A histidine stands out from a short, alanine-rich helix of MbtK, a lysine N-acyltransferase from Actinomycetota. Around it lies the surface that a 68-residue minibinder is designed to cover.

The target sequence: MTVHTRRDPRLGDFTLRALDPDGDAPLLHRWVTHPKAAFWLMQDADVAQVAAEYRRIADHPHHEAYLGWHEGEPVFLAERYDPAHVELVGRYDVRPGDVGMHFLCAPTESPVHGFTHAVITTVLDWLFADPATGRVVVEPDVRNTAVHALNAAMGFQVVGPVELPAKTALLSICTRAAFRAATQGAPA

The starting binder: MSDEDEFDEEWYKKSLENFEKFLEQWEEAMRESDDFSEEEIIKYKNLLIKWFKAYLNDPGFGEEFVLR

Here is the predicted structure of the unmutated complex.
């Protein structure tokens, strides 16, 4: 069941559906164990461990996972979470309407120009489609320089470092207005 | 593709200003942590600048895989 669709002006339709933890686990295992996915922190997982993690998320009242599709193919994984209950509890001053975000693009040997930009734009469009969402929060590892460059371009602003069990994160926040401003006028 | 003569100078200026602010805050965060040597901070700063320059010239080019 599709929960969101966004039409990218150049690449066409991207859709999200709820993740099937057991059915999607073999695919997700290939993605999260790929060398490029080191910052997802699941490279040592087997298929059963991937299924168990996403089953735990599917059962969690404050954490959700979705599989993204483009042209009939699965192309990204997206998560949303409530930072008052998951990941960032006690780490910053949570506001009503803050929504946490993670995403992971499928690895590919045939990269498409602008694809990752279309994915993060789709995920942010989805999160901000809920009028109660005021800010999207992310907590990438301070060393993940590619994501920091992308986040800066998408209108995220740095709040500061946050120590988490597995990483030093650069807590960054994007408002609805900042997202809209960042995506207007960007080159196609 | 869009017209190559159509360059949004305002978007470019704002993008650079936003990145410079982001970079300063990122560097402060790196130095606030005791986990990184000066050499490591310089290495990651140069990588961050490289990624942002690639993004400005061709948004999303070279990005096959972006993580949280």

That histidine is His148. The binder's two helices lie around it, and its tail reaches toward the target's Lys36 and Trp40. Residues numbered above 100 belong to the target; lower numbers are the binder's unless marked otherwise. All structures here, and all verdicts on whether binding rises, falls or holds, are computed rather than measured. Each candidate is compared with the working design, the best so far.

## Positions 48, 58 and 59

What do Leu48Trp, Asp58Gln and Pro59Tyr do to the binder's predicted affinity? They lower it sharply. Leu48, on the second helix, rests against Thr145, His148 and Ala149. The binder now sits differently, with Trp48 over Val158 to Pro161, while positions 58 and 59 lose His113 and Pro187. Tryptophan may be too bulky for leucine's place.

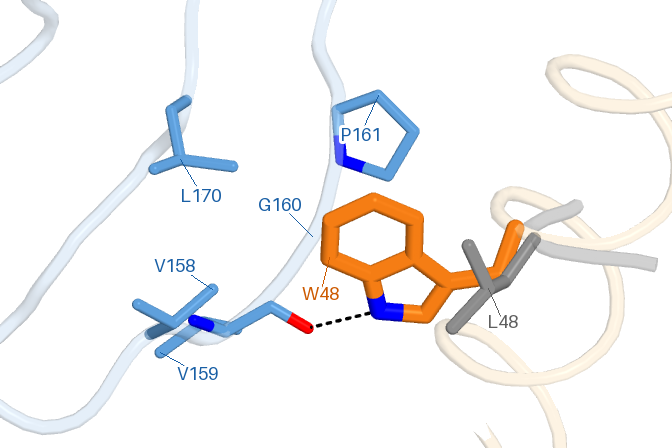
Leu48Trp near target Val158 to Pro161 and Leu170, with the old binder laid onto the new pose, the old side chain gray, the new orange and target residues blue. Dashes in these pictures mark polar contacts in a single prediction; a bond that most other predictions lack is treated as absent in the text.

## Positions 25 and 64

Are Gln25Phe and Glu64Lys likely to strengthen binding? No, they probably weaken it greatly. Gln25, on the first helix, hydrogen-bonds to the backbone of Val158, which a phenylalanine side chain cannot do. In the tail, Glu64 forms a salt bridge with the target's Lys36, and lysine replaces that attraction with a like charge. Either loss could matter.

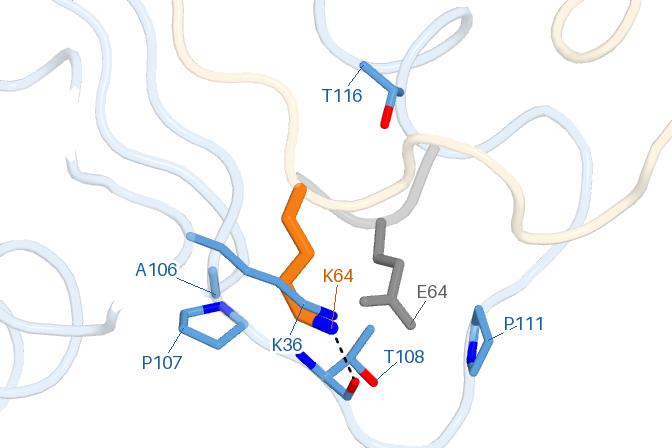
Glu64Lys beside the target's Lys36, Pro107 and Thr108.

## Positions 32, 36 and 67

Does the candidate with Glu32Asn, Phe36Tyr and Leu67Ile outperform the working design? No, it is predicted to bind far worse. Asn32 gives up only a faint touch on Pro161, and Tyr36 keeps phenylalanine's contacts with Val142 and Arg143. Ile67 even gains a backbone hydrogen bond to Phe103 and packs against Val138 and Val147. These contacts do not explain the drop.

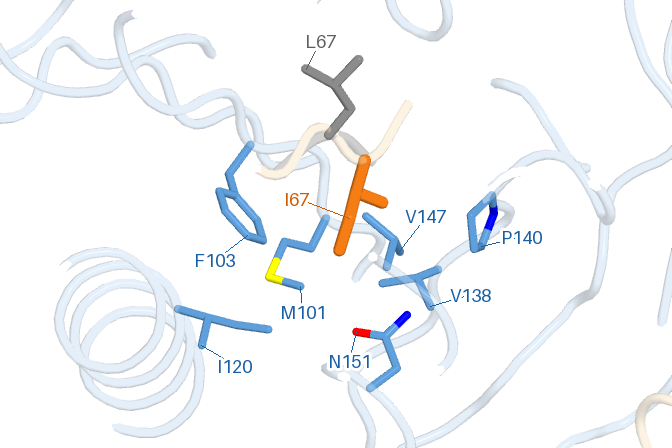
Leu67Ile among target Phe103, Val138 and Val147.

## Positions 30 and 44

Do Met30Pro and Tyr44Trp tend to improve or spoil binding? They spoil it badly in the prediction, which finds no reliable placement for the binder. Met30 had rested on Val142, and Tyr44 on Arg143 and Thr145. Proline lacks the backbone hydrogen that a helix needs, so it may disrupt the first helix, though the larger ring at 44 could also contribute.

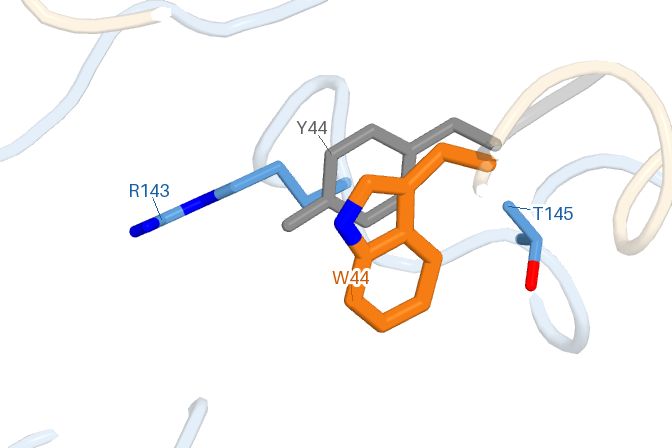
Tyr44Trp with target Arg143 and Thr145.

## Positions 22, 47 and 65

Is this binder improved by Phe22Asp, Leu47Phe and Phe65Lys? It appears not; predicted binding worsens greatly, and the pose is again uncertain. Phe22 had filled a largely nonpolar patch formed by His148, Ala152, Phe156, Val158 and Leu170, where burying a charge would be costly. Leu47 had lain on Thr145 and Phe65 had only grazed the target, so Asp22 is the likeliest suspect.

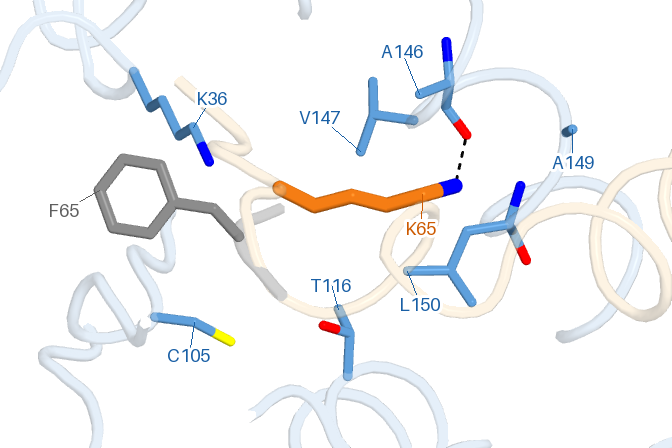
Phe65Lys near target Cys105, Thr116 and Val147.

## Positions 2, 32 and 48

Do Ser2Ala, Glu32Lys and Leu48Lys push affinity up or down? Down, and steeply, in the model. Positions 2 and 32 have little or no contact to lose. Lys48 hydrogen-bonds to His148 but leaves Ala149, while Trp26 and Phe52 also lose contacts on that helix. Together with the tryptophan result, this suggests that position 48 suits a medium-sized nonpolar side chain.

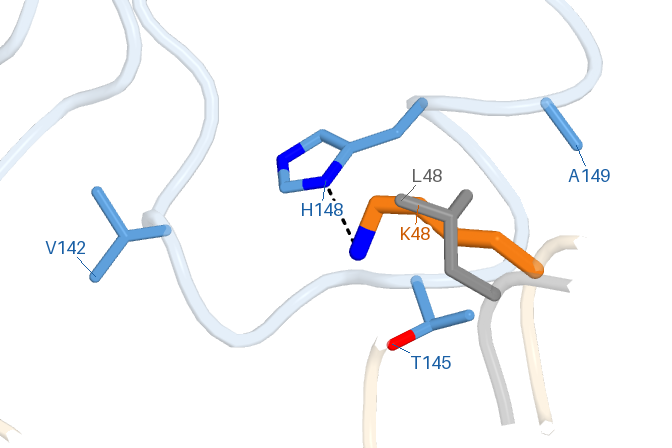
Leu48Lys beside target Thr145, His148 and Ala149.

## Positions 29, 65 and 66

What do Ala29Glu, Phe65Val and Val66Asn do to affinity? Nothing meaningful; it is predicted to hold steady. Glu29 moves from Pro161 to Val158 and Gly160. Val65 settles against Thr116, Ala146 and Val147, and Asn66 hydrogen-bonds to the backbone of the target's Lys36. Trp26 and Met30 lose contacts, perhaps cancelling these gains. The working design stays as it is.

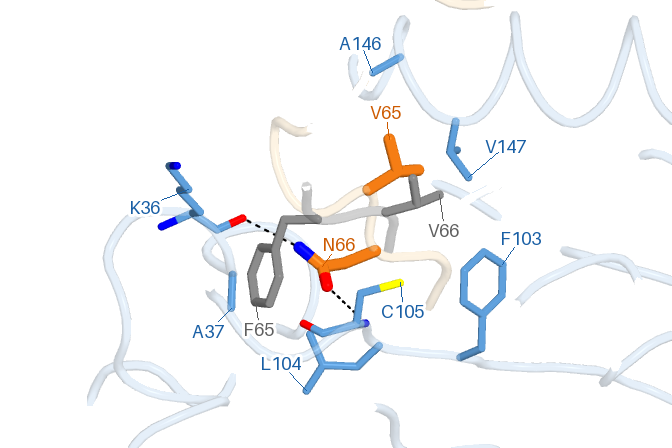
Val66Asn and Phe65Val near the target's Lys36, Leu104, Ala146 and Val147.

## Positions 64 and 68

Are Glu64Lys and Arg68Gln likely to strengthen binding? No, they probably weaken it considerably. The salt bridge to the target's Lys36 disappears again. Arg68 had lain against the target's Trp40 and His102, whereas Gln68 keeps only a backbone hydrogen bond to the latter. Lys64 now features in two large losses, which casts suspicion on a positive charge there.

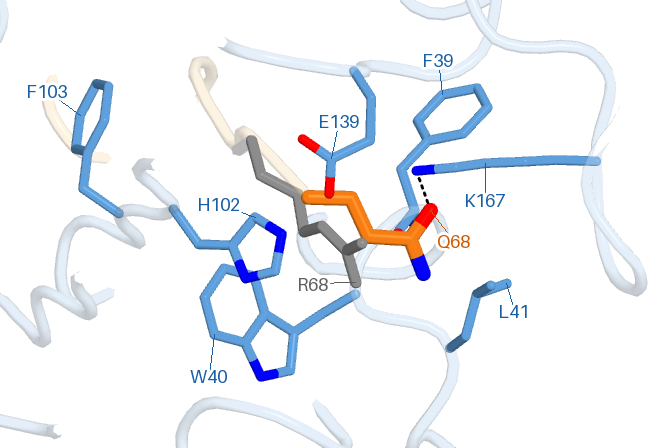
Arg68Gln beside the target's Trp40 and His102.

## Positions 33 and 55

Does the candidate with Ser33Tyr and Tyr55Asn outperform the working design? No, it underperforms in the prediction. Tyr33 adds packing on Val142 and Thr168 and a hydrogen bond to Arg143. However, Tyr55 had both packed against and hydrogen-bonded to His117, and the shorter asparagine retains only Ala153. Leaving His117 may cost more than the new contacts repay.

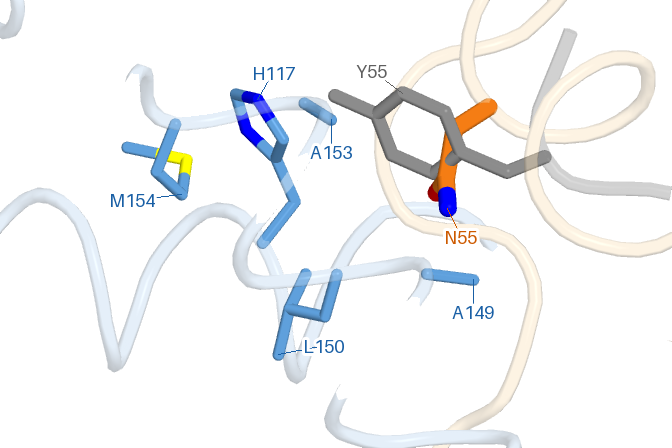
Tyr55Asn near target His117, Leu150 and Ala153.

## Positions 25 and 29

Do Gln25His and Ala29Gly tend to improve or spoil binding? They are expected to spoil it severely. His25 hydrogen-bonds to Gln157 instead of the Val158 backbone, a bond that Phe25 also lost. Gly29 lacks the methyl group that rested on Pro161, and glycine tends to destabilize helices. Both may loosen the first helix's hold.

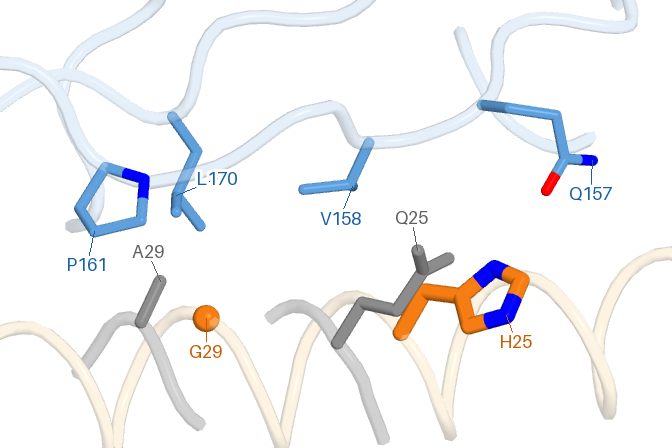
Gln25His and Ala29Gly along target Gln157, Val158 and Pro161.

## Positions 29 and 59

Is this binder improved by Ala29Leu and Pro59Lys? It appears not; computed binding is far worse, and no dependable pose emerges. Ala29 had touched Pro161, and Pro59 had touched Pro187. Branched leucine might crowd the first site, but glutamate was tolerated there, so size alone is a poor explanation. Losing proline's rigidity in the loop may also matter.

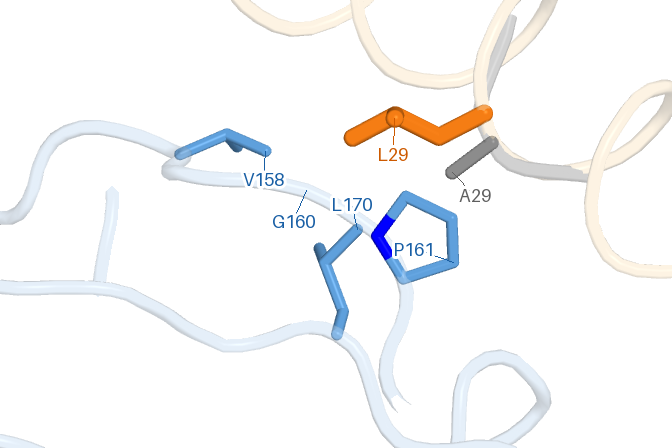
Ala29Leu, laid onto the earlier design's pose, near target Val158, Gly160 and Pro161.

## Positions 44 and 58

Do Tyr44His and Asp58Thr push affinity up or down? Down, according to the model. The smaller His44 keeps Thr145 but loses Arg143, and nearby Leu47 slips off Thr145. Thr58 still touches His113 but lacks aspartate's hydrogen bond. Each change gives up something, so neither can be blamed alone.

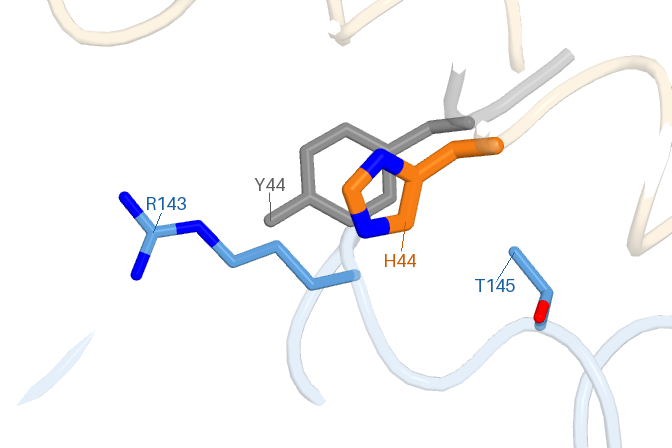
Tyr44His with target Arg143 and Thr145.

## Positions 22 and 63

What do Phe22Met and Glu63Lys do to predicted affinity? They lower it a great deal. Met22 retains His148 and Val158 but loses Ala152, Phe156 and Leu170, suggesting that a flexible chain covers this patch less well than a flat ring. Lys63 also loses the backbone hydrogen bond that Glu63 made to Thr116.

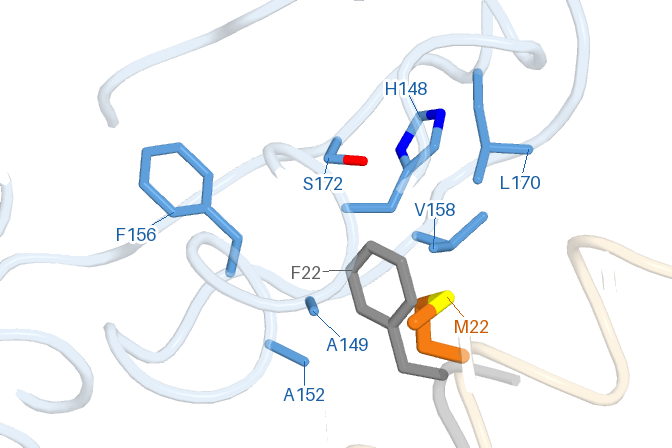
Phe22Met among target His148, Ala152, Phe156, Val158 and Leu170.

## Positions 61 and 63

Are Phe61Met and Glu63Lys likely to strengthen binding? No, they probably weaken it. Met61 loses phenylalanine's light touch on His113 and Gly114. Lys63 again lacks the bond to Thr116, and it now brushes the target's Lys36, where like charges could repel.

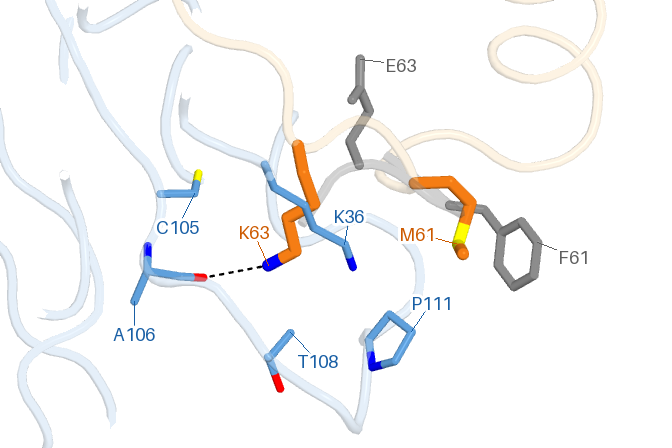
Glu63Lys and Phe61Met, with the old binder laid onto the new pose, near the target's Lys36, Thr108 and Pro111.

## Positions 26 and 64

Does the candidate with Trp26Phe and Glu64Met outperform the working design? Yes, it is predicted to bind better. Phe26 keeps His148 and Leu170, although it cannot make tryptophan's hydrogen bond to the Val142 backbone. Met64 trades the salt bridge for packing among the target's Trp31, His34, Lys36, Ala37, Leu104 and Pro107. That largely nonpolar pocket plausibly suits methionine, but the credit cannot be divided. Both changes enter the working design.

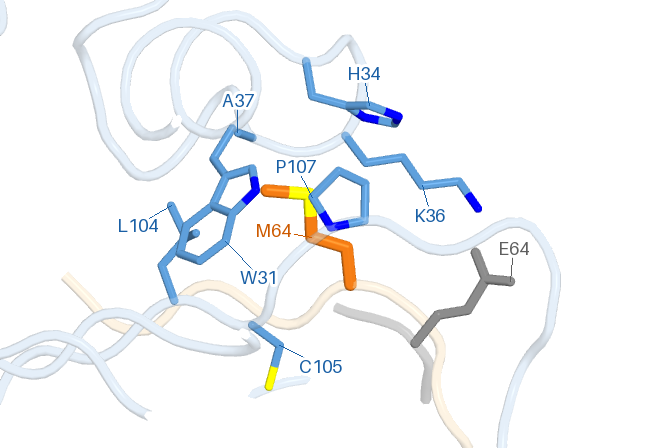
Glu64Met among the target's Trp31, His34, Lys36, Ala37, Leu104 and Pro107.

## Positions 8, 11 and 60

Do Asp8Trp, Trp11Val and Gly60Met tend to improve or spoil binding? They improve it, by the model's estimate. Val11 gives up tryptophan's hold on Gly185 to Pro187. Trp8, where aspartate had scarcely reached the target, lies against the target's Arg10, His113, Gly114 and His117. Met60 exchanges a backbone bond to Thr116 for packing on Pro111. Glu4 also gains a salt bridge to the target's Arg10, and Phe7 packs there, though Asp58 leaves His113. The first helix seems better anchored, and all three changes are carried forward.

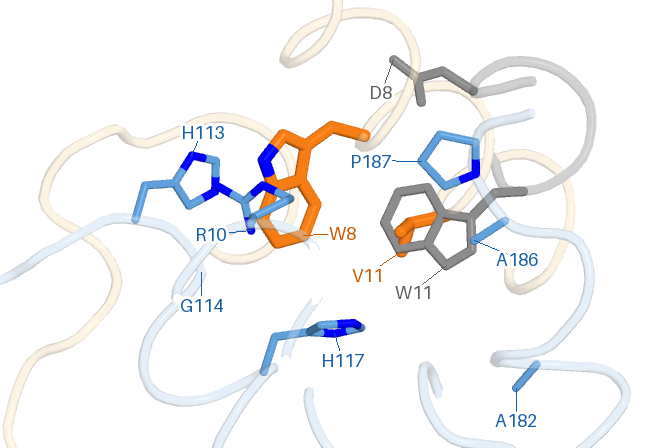
Trp11Val and Asp8Trp near the target's Arg10, His113, His117 and Pro187.

## Positions 55, 64 and 68

Is this binder improved by Tyr55Leu, Met64Gln and Arg68Ser? It appears not; predicted binding is about the same. Leu55 loses the hydrogen bond to His117 but, unlike asparagine, still packs against it. Gln64 leaves the pocket, Ser68 leaves the target's Trp40, and Phe61 gains Leu150. The contacts do not explain why these losses cost so little, which cautions against calling Met64 or Arg68 essential. The working design is unchanged.

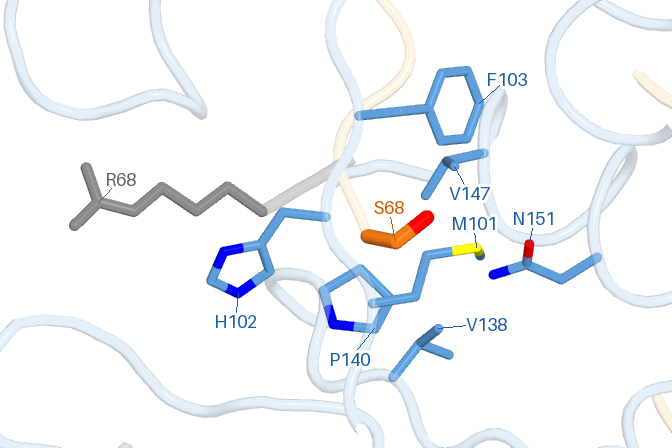
Arg68Ser near target His102, Phe103, Pro140 and Val147.

## The resulting design

The best design carries Asp8Trp, Trp11Val, Trp26Phe, Gly60Met and Glu64Met. It is predicted to bind far better than the start, with a confidently modelled interface.

Its sequence: MSDEDEFWEEVYKKSLENFEKFLEQFEEAMRESDDFSEEEIIKYKNLLIKWFKAYLNDPMFGEMFVLR

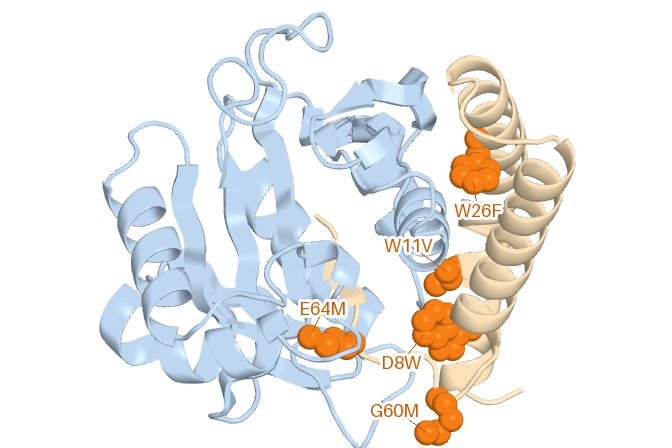
The whole final complex, with the target pale blue, the binder pale orange and side chains that differ from the start as orange spheres.

## What MbtK asks of a binder

The predictions favor a nonpolar core around His148: aromatic rings at binder positions 22 and 26, and leucine at 48. Around it, they favor Gln25 bonding to the Val158 backbone, alanine at 29 (glutamate is tolerated), Phe36 and Tyr44 against Arg143, and a side chain at 55 that can pack on His117.

Farther out, the favored design places tryptophan at 8 near His113 and His117, and methionines at 60 and 64 against Pro111 and the target's Trp31 pocket. Its tail pairs through backbone hydrogen bonds with Phe103 and Cys105.

The predictions disfavor lysine at 63 or 64 near the target's Lys36, charge at 22 or 48, extra bulk at 48, and proline or glycine around positions 29 and 30. Because every candidate combines changes, each preference remains an inference.